Substitutions in a minibinder against a bacterial oxidoreductase protein

The target is a bacterial pyridine nucleotide-disulphide oxidoreductase dimerisation domain-containing protein.

Target sequence: MFDLAIARTGLRDRDAVGFRPVTVASVADDHKANYPGAHPIHLRVTGDAQTGRLLGAQLVGHRESAVHKRVDVFATAIHHGMAVADVEDLDLSYTPPLGSPYDAVQVATHDWAQQHGT

Starting binder sequence: QSLVDRLFDAMENDMIFTLRDDDGRTYRIDLDFEDPEHRTFVIVLDSDDGTIPLRWSPNKSVTVKVFDEDGNELVDRTYRGEPSATVTVRLNQ

Predicted starting complex, target first:
């Protein structure tokens, strides 16, 4: 039995001709954080190491973890040419804790920026 | 190699997903998007009703093939001109 949602938007490393793609893997809890049995969301964020531009995102999570909504945040950001750090700074419907991201989208973009940002 | 790692590998490479049902039977799901480079998609695997909802850009096509572990082709469908479709496979016949 499968209870999974699988999503991708944007470019993969092999599609990122003309960029310096770097992909960072992250794991974060879904909206059910702080509850026993919270479901993990696995994310891989691809950004351009030269410019910080978001190039692509891949997600795997529980079918109830709103993976489709989260991938749409990345898709919208890619459509507008946003940097990975700009996505981290979005005022999403959940307020992040002081100095730390809260939503899985912001966990993953934070992890990428920590490894490859200024 | 974990299931999650295999799913990421499929998304990165060939869009071929190998899945097992609760009875231990293996299925291969091949997705071929007309222009996979610039597409947003979601695949939801819900074995309770054997439904595989798909979403893609409305002016493009996707071809879905599903094979059982013996290589029998259970599904061969091309969806065109639609923003989404539902593929139903009877996984527990």
């Amino acid at each position: 039995m499968f209870d999974l949602a699988i999503a991708r938007t944007g470019l993969r490393d092999r599609d990122a001709v003309g960029f310096r793609p770097v992909t960072v893997a992250s794991v974060a809890d879904d909206h059910k954080a702080n509850y026993p049995g919270a479901h993990p969301i696995h994310l891989r964020v691809t950004g351009d190491a030269q410019t910080g531009r978001l190039l692509g995102a891949q997600l795997v999570g529980h079918r109830e973890s709103a993976v489709h909504k989260r991938v749409d945040v990345f898709a919208t950001a890619i459509h507008h040419g946003m940097a990975v750090a700009d996505v981290e700074d979005l005022d999403l419907s959940y307020t992040p804790p002081l100095g730390s991201p809260y939503d899985a989208v912001q966990v993953a973009t934070h992890d990428w920026a920590q490894q490859h940002g200024t | 190699q974990s299931l999650v790692d295999r799913l990421f590998d499929a998304m990165e490479n060939d869009m071929i997903f190998t899945l097992r049902d609760d009875d231990g039977r293996t299925y291969r799901i091949d997705l071929d998007f007309e222009d996979p480079e610039h597409r947003t998609f979601v695949i939801v695997l819900d074995s309770d009703d054997g439904t595989i909802p798909l979403r893609w850009s409305p002016n493009k096509s996707v071809t879905v093939k599903v094979f059982d572990e013996d290589g029998n082709e259970l599904v061969d469908r091309t969806y065109r001109g639609e923003p989404s479709a539902t593929v139903t496979v009877r996984l527990n016949q």

All structures here, and all verdicts on whether a substitution strengthens, weakens or preserves binding, are computed rather than measured.

1. Q: In the binder's third strand, R39 grazes target R8, T9 and G10, while L45 rests on target F2 and makes a backbone hydrogen bond with target L4. Would R39N with L45S leave the binder binding any differently from the starting design? A: Yes, more strongly by prediction, and this variant becomes the running best. N39 hydrogen-bonds to target R8, and S45 keeps the backbone bond but leaves F2. Removing a positive charge beside R8 may help, though neither substitution is tested alone.

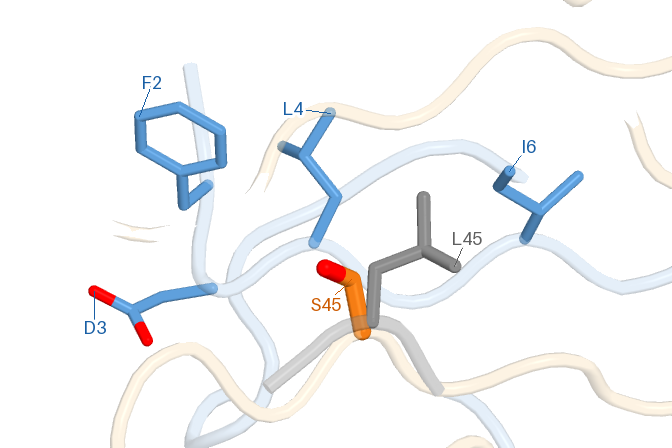
L45S beside target F2, D3, L4 and I6, with the old side chain gray, the new one orange and target residues blue. These views use one predicted model apiece and draw its polar contacts as dashes; the description keeps to bonds found in a majority of the models.

2. Q: F8, in the binder's first helix, lies against target H42, L43, R44, Q58, L59 and V60, and third-strand I43 pairs its backbone with target I6. Relative to the running best, is the F8A, I43A variant a tighter or a looser binder? A: Far looser, as modelled. The binder shifts, A8 reaches only H42, and binder D5 loses its salt bridge to target R44. Since A43 keeps its backbone bond, the missing aromatic ring is the likelier cause.

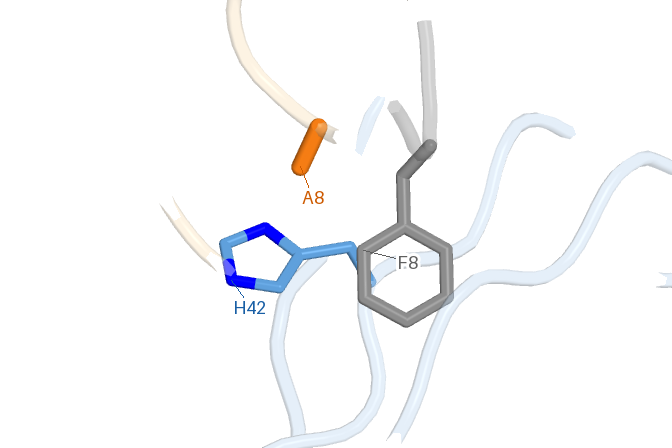
F8A near target H42, with the earlier binder overlaid on the new pose.

3. Q: Binder helix residue L3 touches target L4, and binder loop residue E37 touches target L11 and the similarly charged D15. Good or bad for binding: L3D with E37K? A: Neither, in the prediction, so the running best stays. D3 has no lasting contact with the target, and K37 lies against D15. Unless the effects cancel, the leucine seems dispensable and a positive charge near D15 brings little.

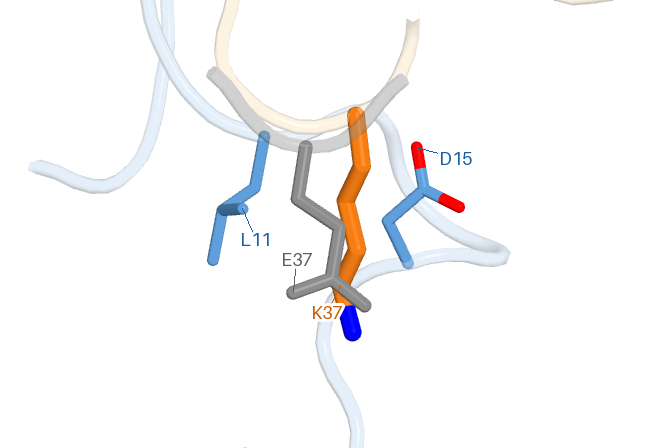
E37K beside target L11 and D15.

4. Q: On the binder, helix residue L7 sits against target I6 and V60, and loop residue N13 makes a backbone hydrogen bond to target R12. Would L7D with N13V change how the binder holds the target? A: Yes, it is predicted to bind far more weakly. No reliable pose emerges, so new contacts cannot be described. Placing a carboxylate against hydrophobic side chains is a plausible cost, although N13V may contribute.

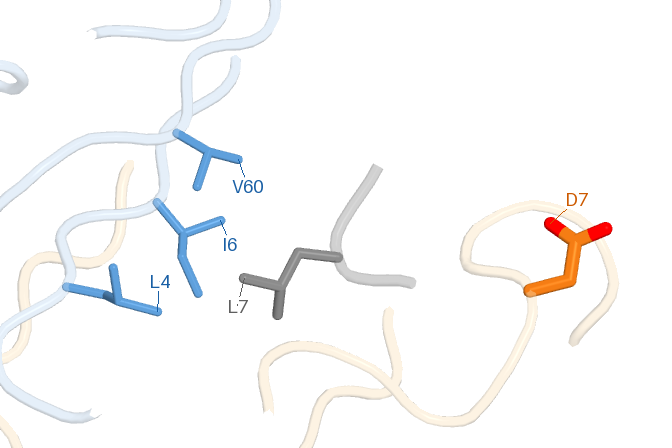
L7D with target L4, I6 and V60, the variant superimposed on the earlier design's pose.

5. Q: Binder L7 covers target I6 and V60, while G24, in the binder's second strand, has no regular target partner. Is the L7D, G24F variant tighter or looser than the running best? A: Much looser, by computation. Neither new residue holds a target contact, the binder moves, and its F8 leaves target H42 and L43. Both variants carrying L7D fare badly, which suggests that this position needs a nonpolar side chain.

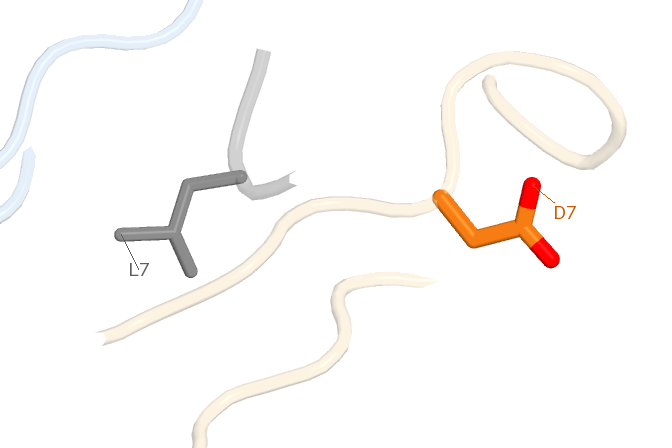
L7D, with the earlier binder overlaid on the new pose.

6. Q: Binder E37 lies against target L11 and D15, and binder S45 pairs its backbone with target L4. Good or bad for binding: E37D with S45A? A: Good, as predicted, and both join the running best. D37 stays near D15's negative charge but no longer presses against it, and A45 keeps the backbone bond. The shorter acid may crowd D15 less, or alanine may suit the nonpolar surroundings better than serine; the contacts do not settle it.

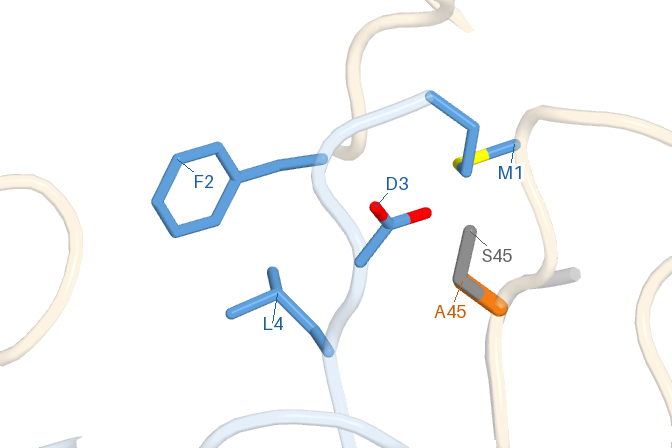
S45A beside target M1, F2, D3 and L4.

7. Q: In the binder's helix, F8 spans target H42 to R44 and Q58 to V60, and M11 touches target I6, R8 and Q58. Would F8Q with M11N make any difference to binding? A: Yes, modelled binding is far weaker. Neither amide keeps a target contact, the pose changes, and binder L7 comes off target I6. These polar side chains probably cannot replace the helix's hydrophobic face.

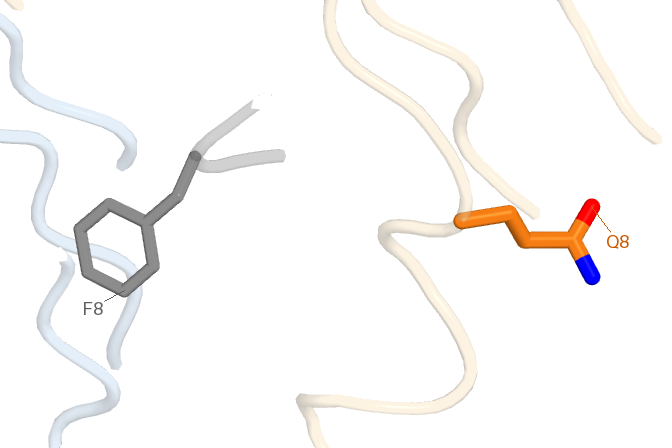
F8Q, with the earlier binder superimposed on the new pose.

8. Q: Binder F8 covers the patch around target R44 and V60, while binder loop residue P36 just brushes target R8 and R12. Is the F8T, P36Q variant a tighter or a looser binder? A: Far looser, in the model. T8 touches only R44, the salt bridge from binder D5 disappears, and Q36 remains marginal. Threonine is probably too small to stand in for the ring.

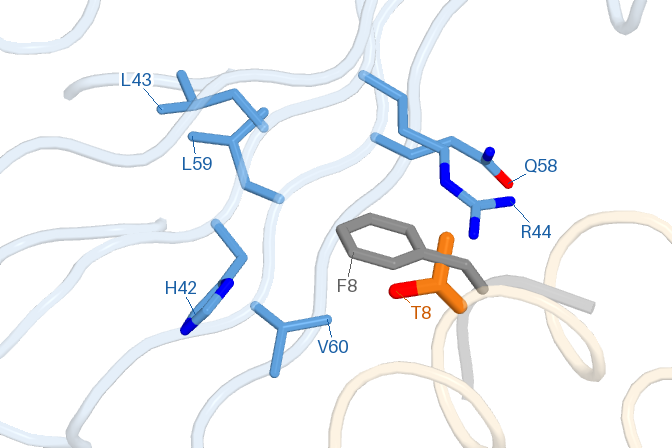
F8T with target H42, L43, R44, Q58, L59 and V60.

9. Q: Binder D37 sits near target D15, and binder I43 shares a backbone hydrogen bond with target I6. Good or bad for binding: D37Y with I43W? A: Bad, by prediction. Y37 now leans on target L11 and W43 on I6, but binder R20 and S47 lose backbone bonds to target F2 and D3. The extra bulk may disturb the fit along the target's N-terminal stretch, outweighing the added packing.

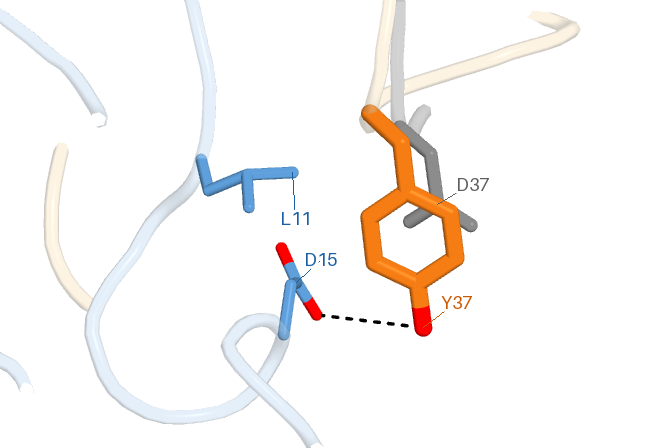
D37Y beside target L11 and D15.

10. Q: Binder loop residue S47 hydrogen-bonds with target D3, while I52, in the binder's fourth strand, has no persistent target contact. Would S47H with I52W leave the binder binding any differently? A: Yes, more weakly, as computed. H47 still bonds to D3 and W52 finds no target partner, while binder D46 and D48 lose packing and a salt bridge, respectively, with target R63. The larger residues may unsettle this loop.

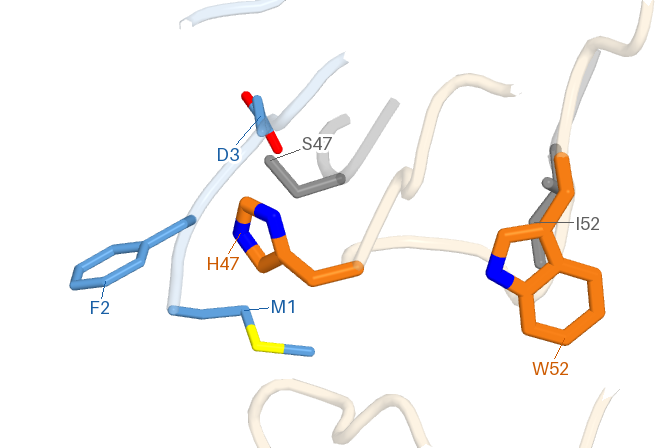
S47H and I52W with target M1, F2 and D3.

11. Q: Along the binder's helix, V4 touches target H42, and F8 covers the patch that includes target R44 and V60. Relative to the running best, is the V4Y, F8D variant tighter or looser? A: It is expected to be far looser. Y4 reaches both H42 and V60, but D8 has no stable contact, and binder E12 loses contacts with target R12 and D13. An aromatic ring one turn away apparently cannot make up for replacing F8 with a charge.

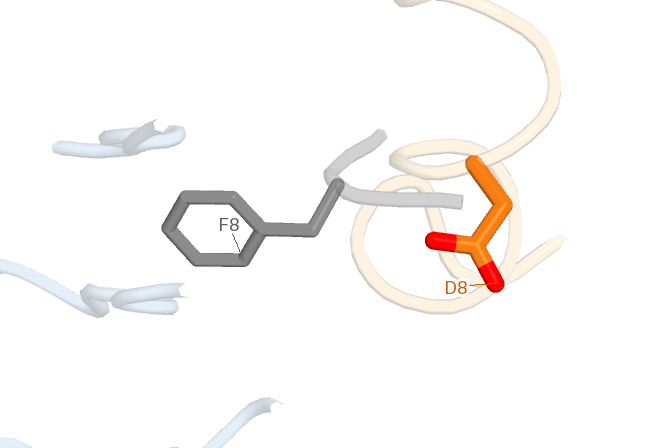
F8D, with the earlier binder overlaid on the new pose.

12. Q: Binder D37 neighbours target D15, and F41, in the binder's third strand, both lies against target R8 and pairs with its backbone. Good or bad for binding: D37V with F41M? A: Bad, in the calculation. V37 only skims target L11 and D15, while M41 keeps both kinds of contact with R8. The contacts explain little here; perhaps a flat ring suits arginine better, or the loop prefers a polar residue.

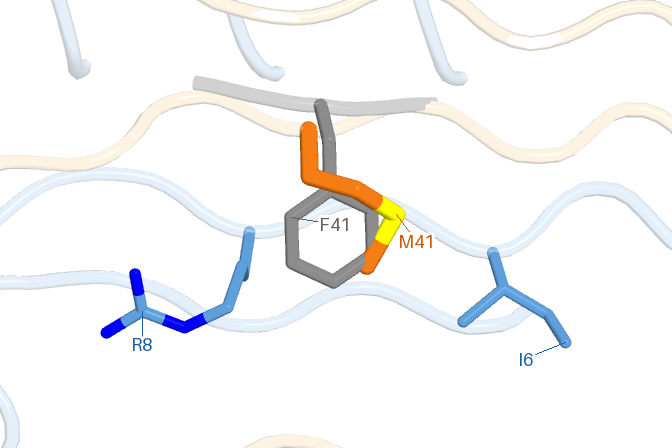
F41M beside target I6 and R8.

13. Q: Binder helix residue E12 rests on target R12 and D13 and hydrogen-bonds to target Q58 and the D13 backbone. F17, in the binder's first strand, touches target I6. Would E12H with F17Y alter binding? A: Yes, predicted binding is much weaker. The variant cannot be placed with confidence, so the cause is uncertain. Losing the glutamate's hydrogen bonds or bringing a hydroxyl near I6 could each be costly.

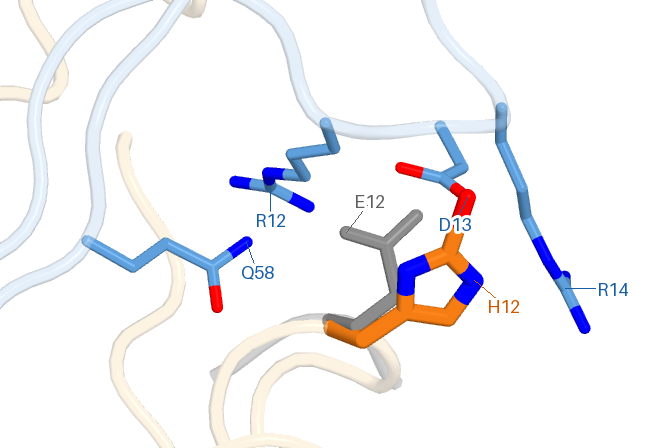
E12H with target R12, D13, R14 and Q58.

14. Q: In the binder, first-strand D21 pairs its backbone with target M1, and third-strand D46 forms a salt bridge with target R63 while lying near target D3. Is the D21S, D46P variant tighter or looser? A: Neither; computed affinity roughly matches the running best, which stays. S21 grazes target F2 and P46 grazes R63. The salt bridge may be worth little, or its loss may be offset by less repulsion from D3 and new packing elsewhere.

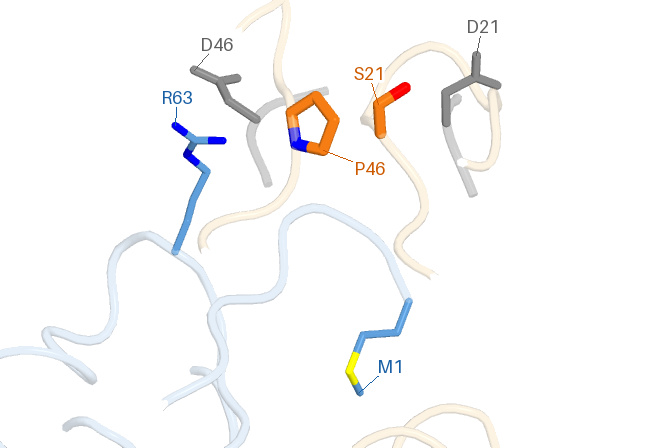
D46P and D21S with target M1 and R63.

15. Q: On the binder, third-strand V42 nestles against target A7 and H68, and fourth-strand R55 lightly touches H68. Good or bad for binding: V42R with R55N? A: Very bad, as modelled. R42 still meets A7 and H68, N55 has no lasting contact, and binder A45 loses its backbone bond to target L4. A long, charged side chain in valine's place may pry the paired strands apart, though R55N could share the blame.

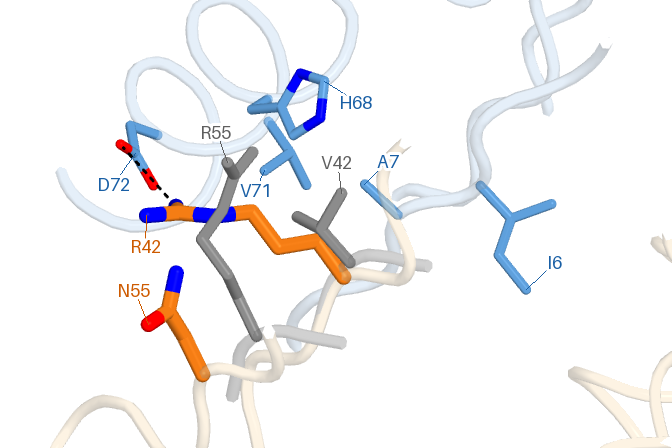
V42R and R55N with target I6, A7, H68, V71 and D72.

16. Q: Binder L7 lies on target I6 and V60, while A85, in the binder's seventh strand, has no regular target contact. Would L7I with A85V leave the binder binding any differently? A: Yes, more weakly by prediction. I7 keeps the same partners and V85 gains none, while binder S47 loses its hydrogen bonds to target D3. The local contacts offer no clear reason, although beta-branched isoleucine may suit the helix less well.

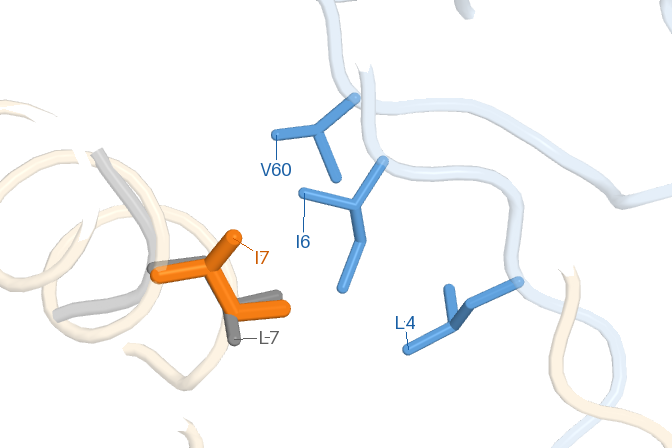
L7I beside target L4, I6 and V60.

17. Q: Binder A45 pairs its backbone with target L4, and binder loop residue S57 has no settled target partner. Is the A45G, S57N variant tighter or looser than the running best? A: Looser, in the model. G45 keeps its bond and N57 stays unengaged, but binder R20 and S47 lose hydrogen bonds to target F2 and D3. Glycine may make the strand too flexible.

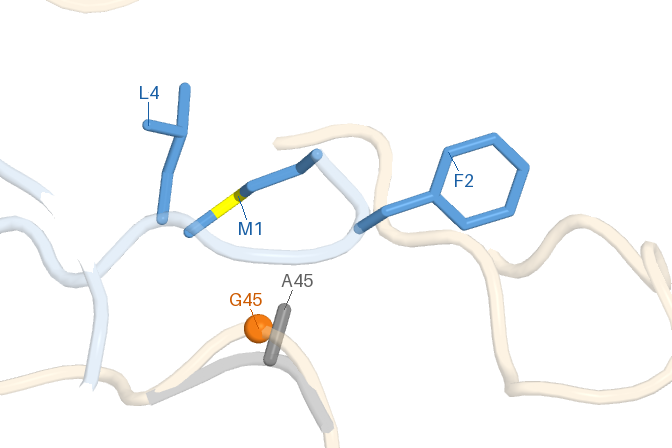
A45G beside target M1, F2 and L4.

18. Q: In the binder, first-strand L19 brushes target L4 and I6, and third-strand V44 brushes target L4, A5 and R63. Good or bad for binding: L19M with V44Y? A: Bad, as computed. M19 grazes I6, and Y44 lies on A5 and hydrogen-bonds to target H68, yet binder R20 and S47 again lose backbone bonds. As in step 9, a bulky residue on this strand may gain local contacts at the expense of the wider fit.

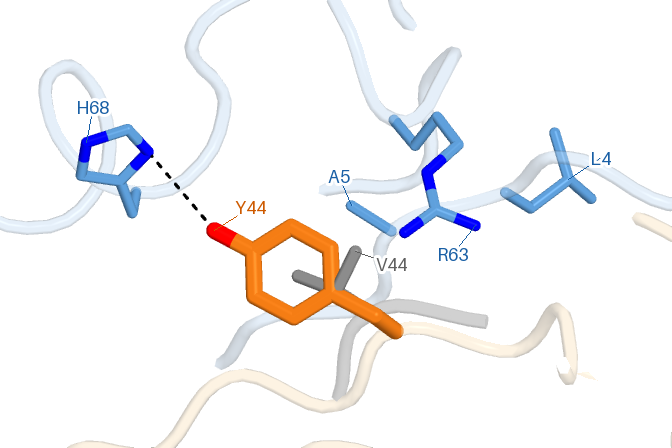
V44Y with target L4, A5, R63 and H68.

19. Q: Neither G50, in the binder's fourth strand, nor binder loop residue S57 keeps contact with the target. Would G50I with S57D make any difference to binding? A: Yes, predicted binding is stronger, and both join the running best. I50 now lies against target F2, and binder L7 also reaches target L4, while D57 finds no target partner. Hydrophobic cover for F2 is the likelier explanation, but the substitutions are not separated.

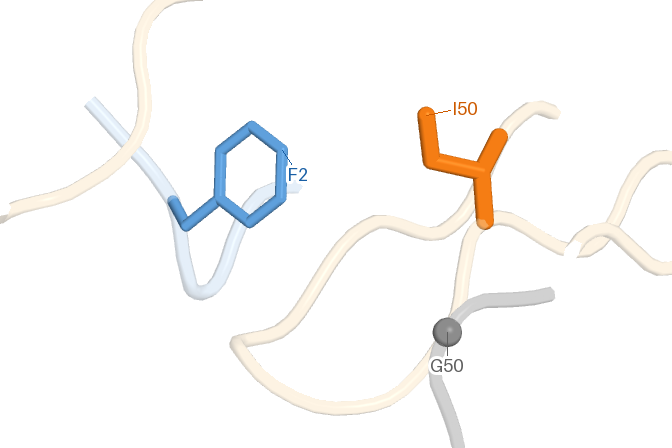
G50I beside target F2, with the earlier binder overlaid on the new pose.

The design from step 19 is the best overall and is predicted to bind far better than the start. It carries E37D, R39N, L45A (by way of serine), G50I and S57D.

Final binder sequence: QSLVDRLFDAMENDMIFTLRDDDGRTYRIDLDFEDPDHNTFVIVADSDDITIPLRWDPNKSVTVKVFDEDGNELVDRTYRGEPSATVTVRLNQ

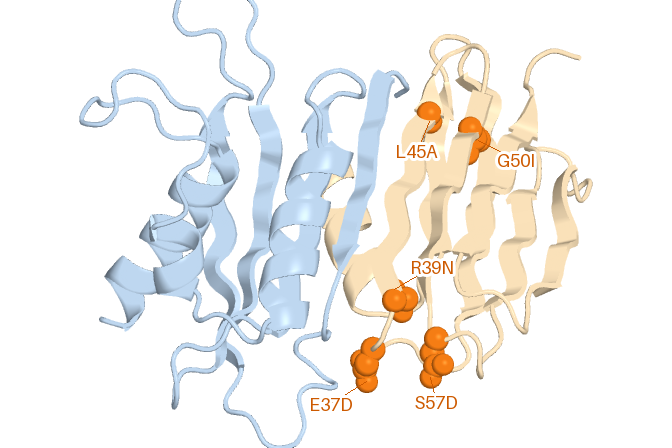
The whole final complex, with the target pale blue, the binder pale orange and side chains that differ from the start as orange spheres.

What does this target want from a binder? The predictions favor a helix with a hydrophobic face: F8 over target H42 to R44 and Q58 to V60, L7 on target L4, I6 and V60, and M11 on target I6, R8 and Q58. Every variant with a small or polar residue at binder position 8, or aspartate at 7, fares far worse. Beside this face, binder D5 pairs with target R44, and binder E12 hydrogen-bonds to target Q58 and the R12 to R14 loop.

They also favor a binder strand whose positions 41, 43 and 45 pair with the backbone of target R8, I6 and L4. The preferred design has phenylalanine at 41, compact hydrophobic residues at 42 to 44 and alanine at 45. Around that strand, it places a short acid at 37, a neutral hydrogen-bonding residue at 39 beside target R8, and a hydrophobic residue at 50 against target F2.

The predictions argue against arginine at binder position 42, large aromatics at 43 or 44, glycine at 45, and E12H combined with F17Y, while binder positions 3, 21 and 46 appear more tolerant. Because the substitutions come in pairs, each preference at a single position remains an inference.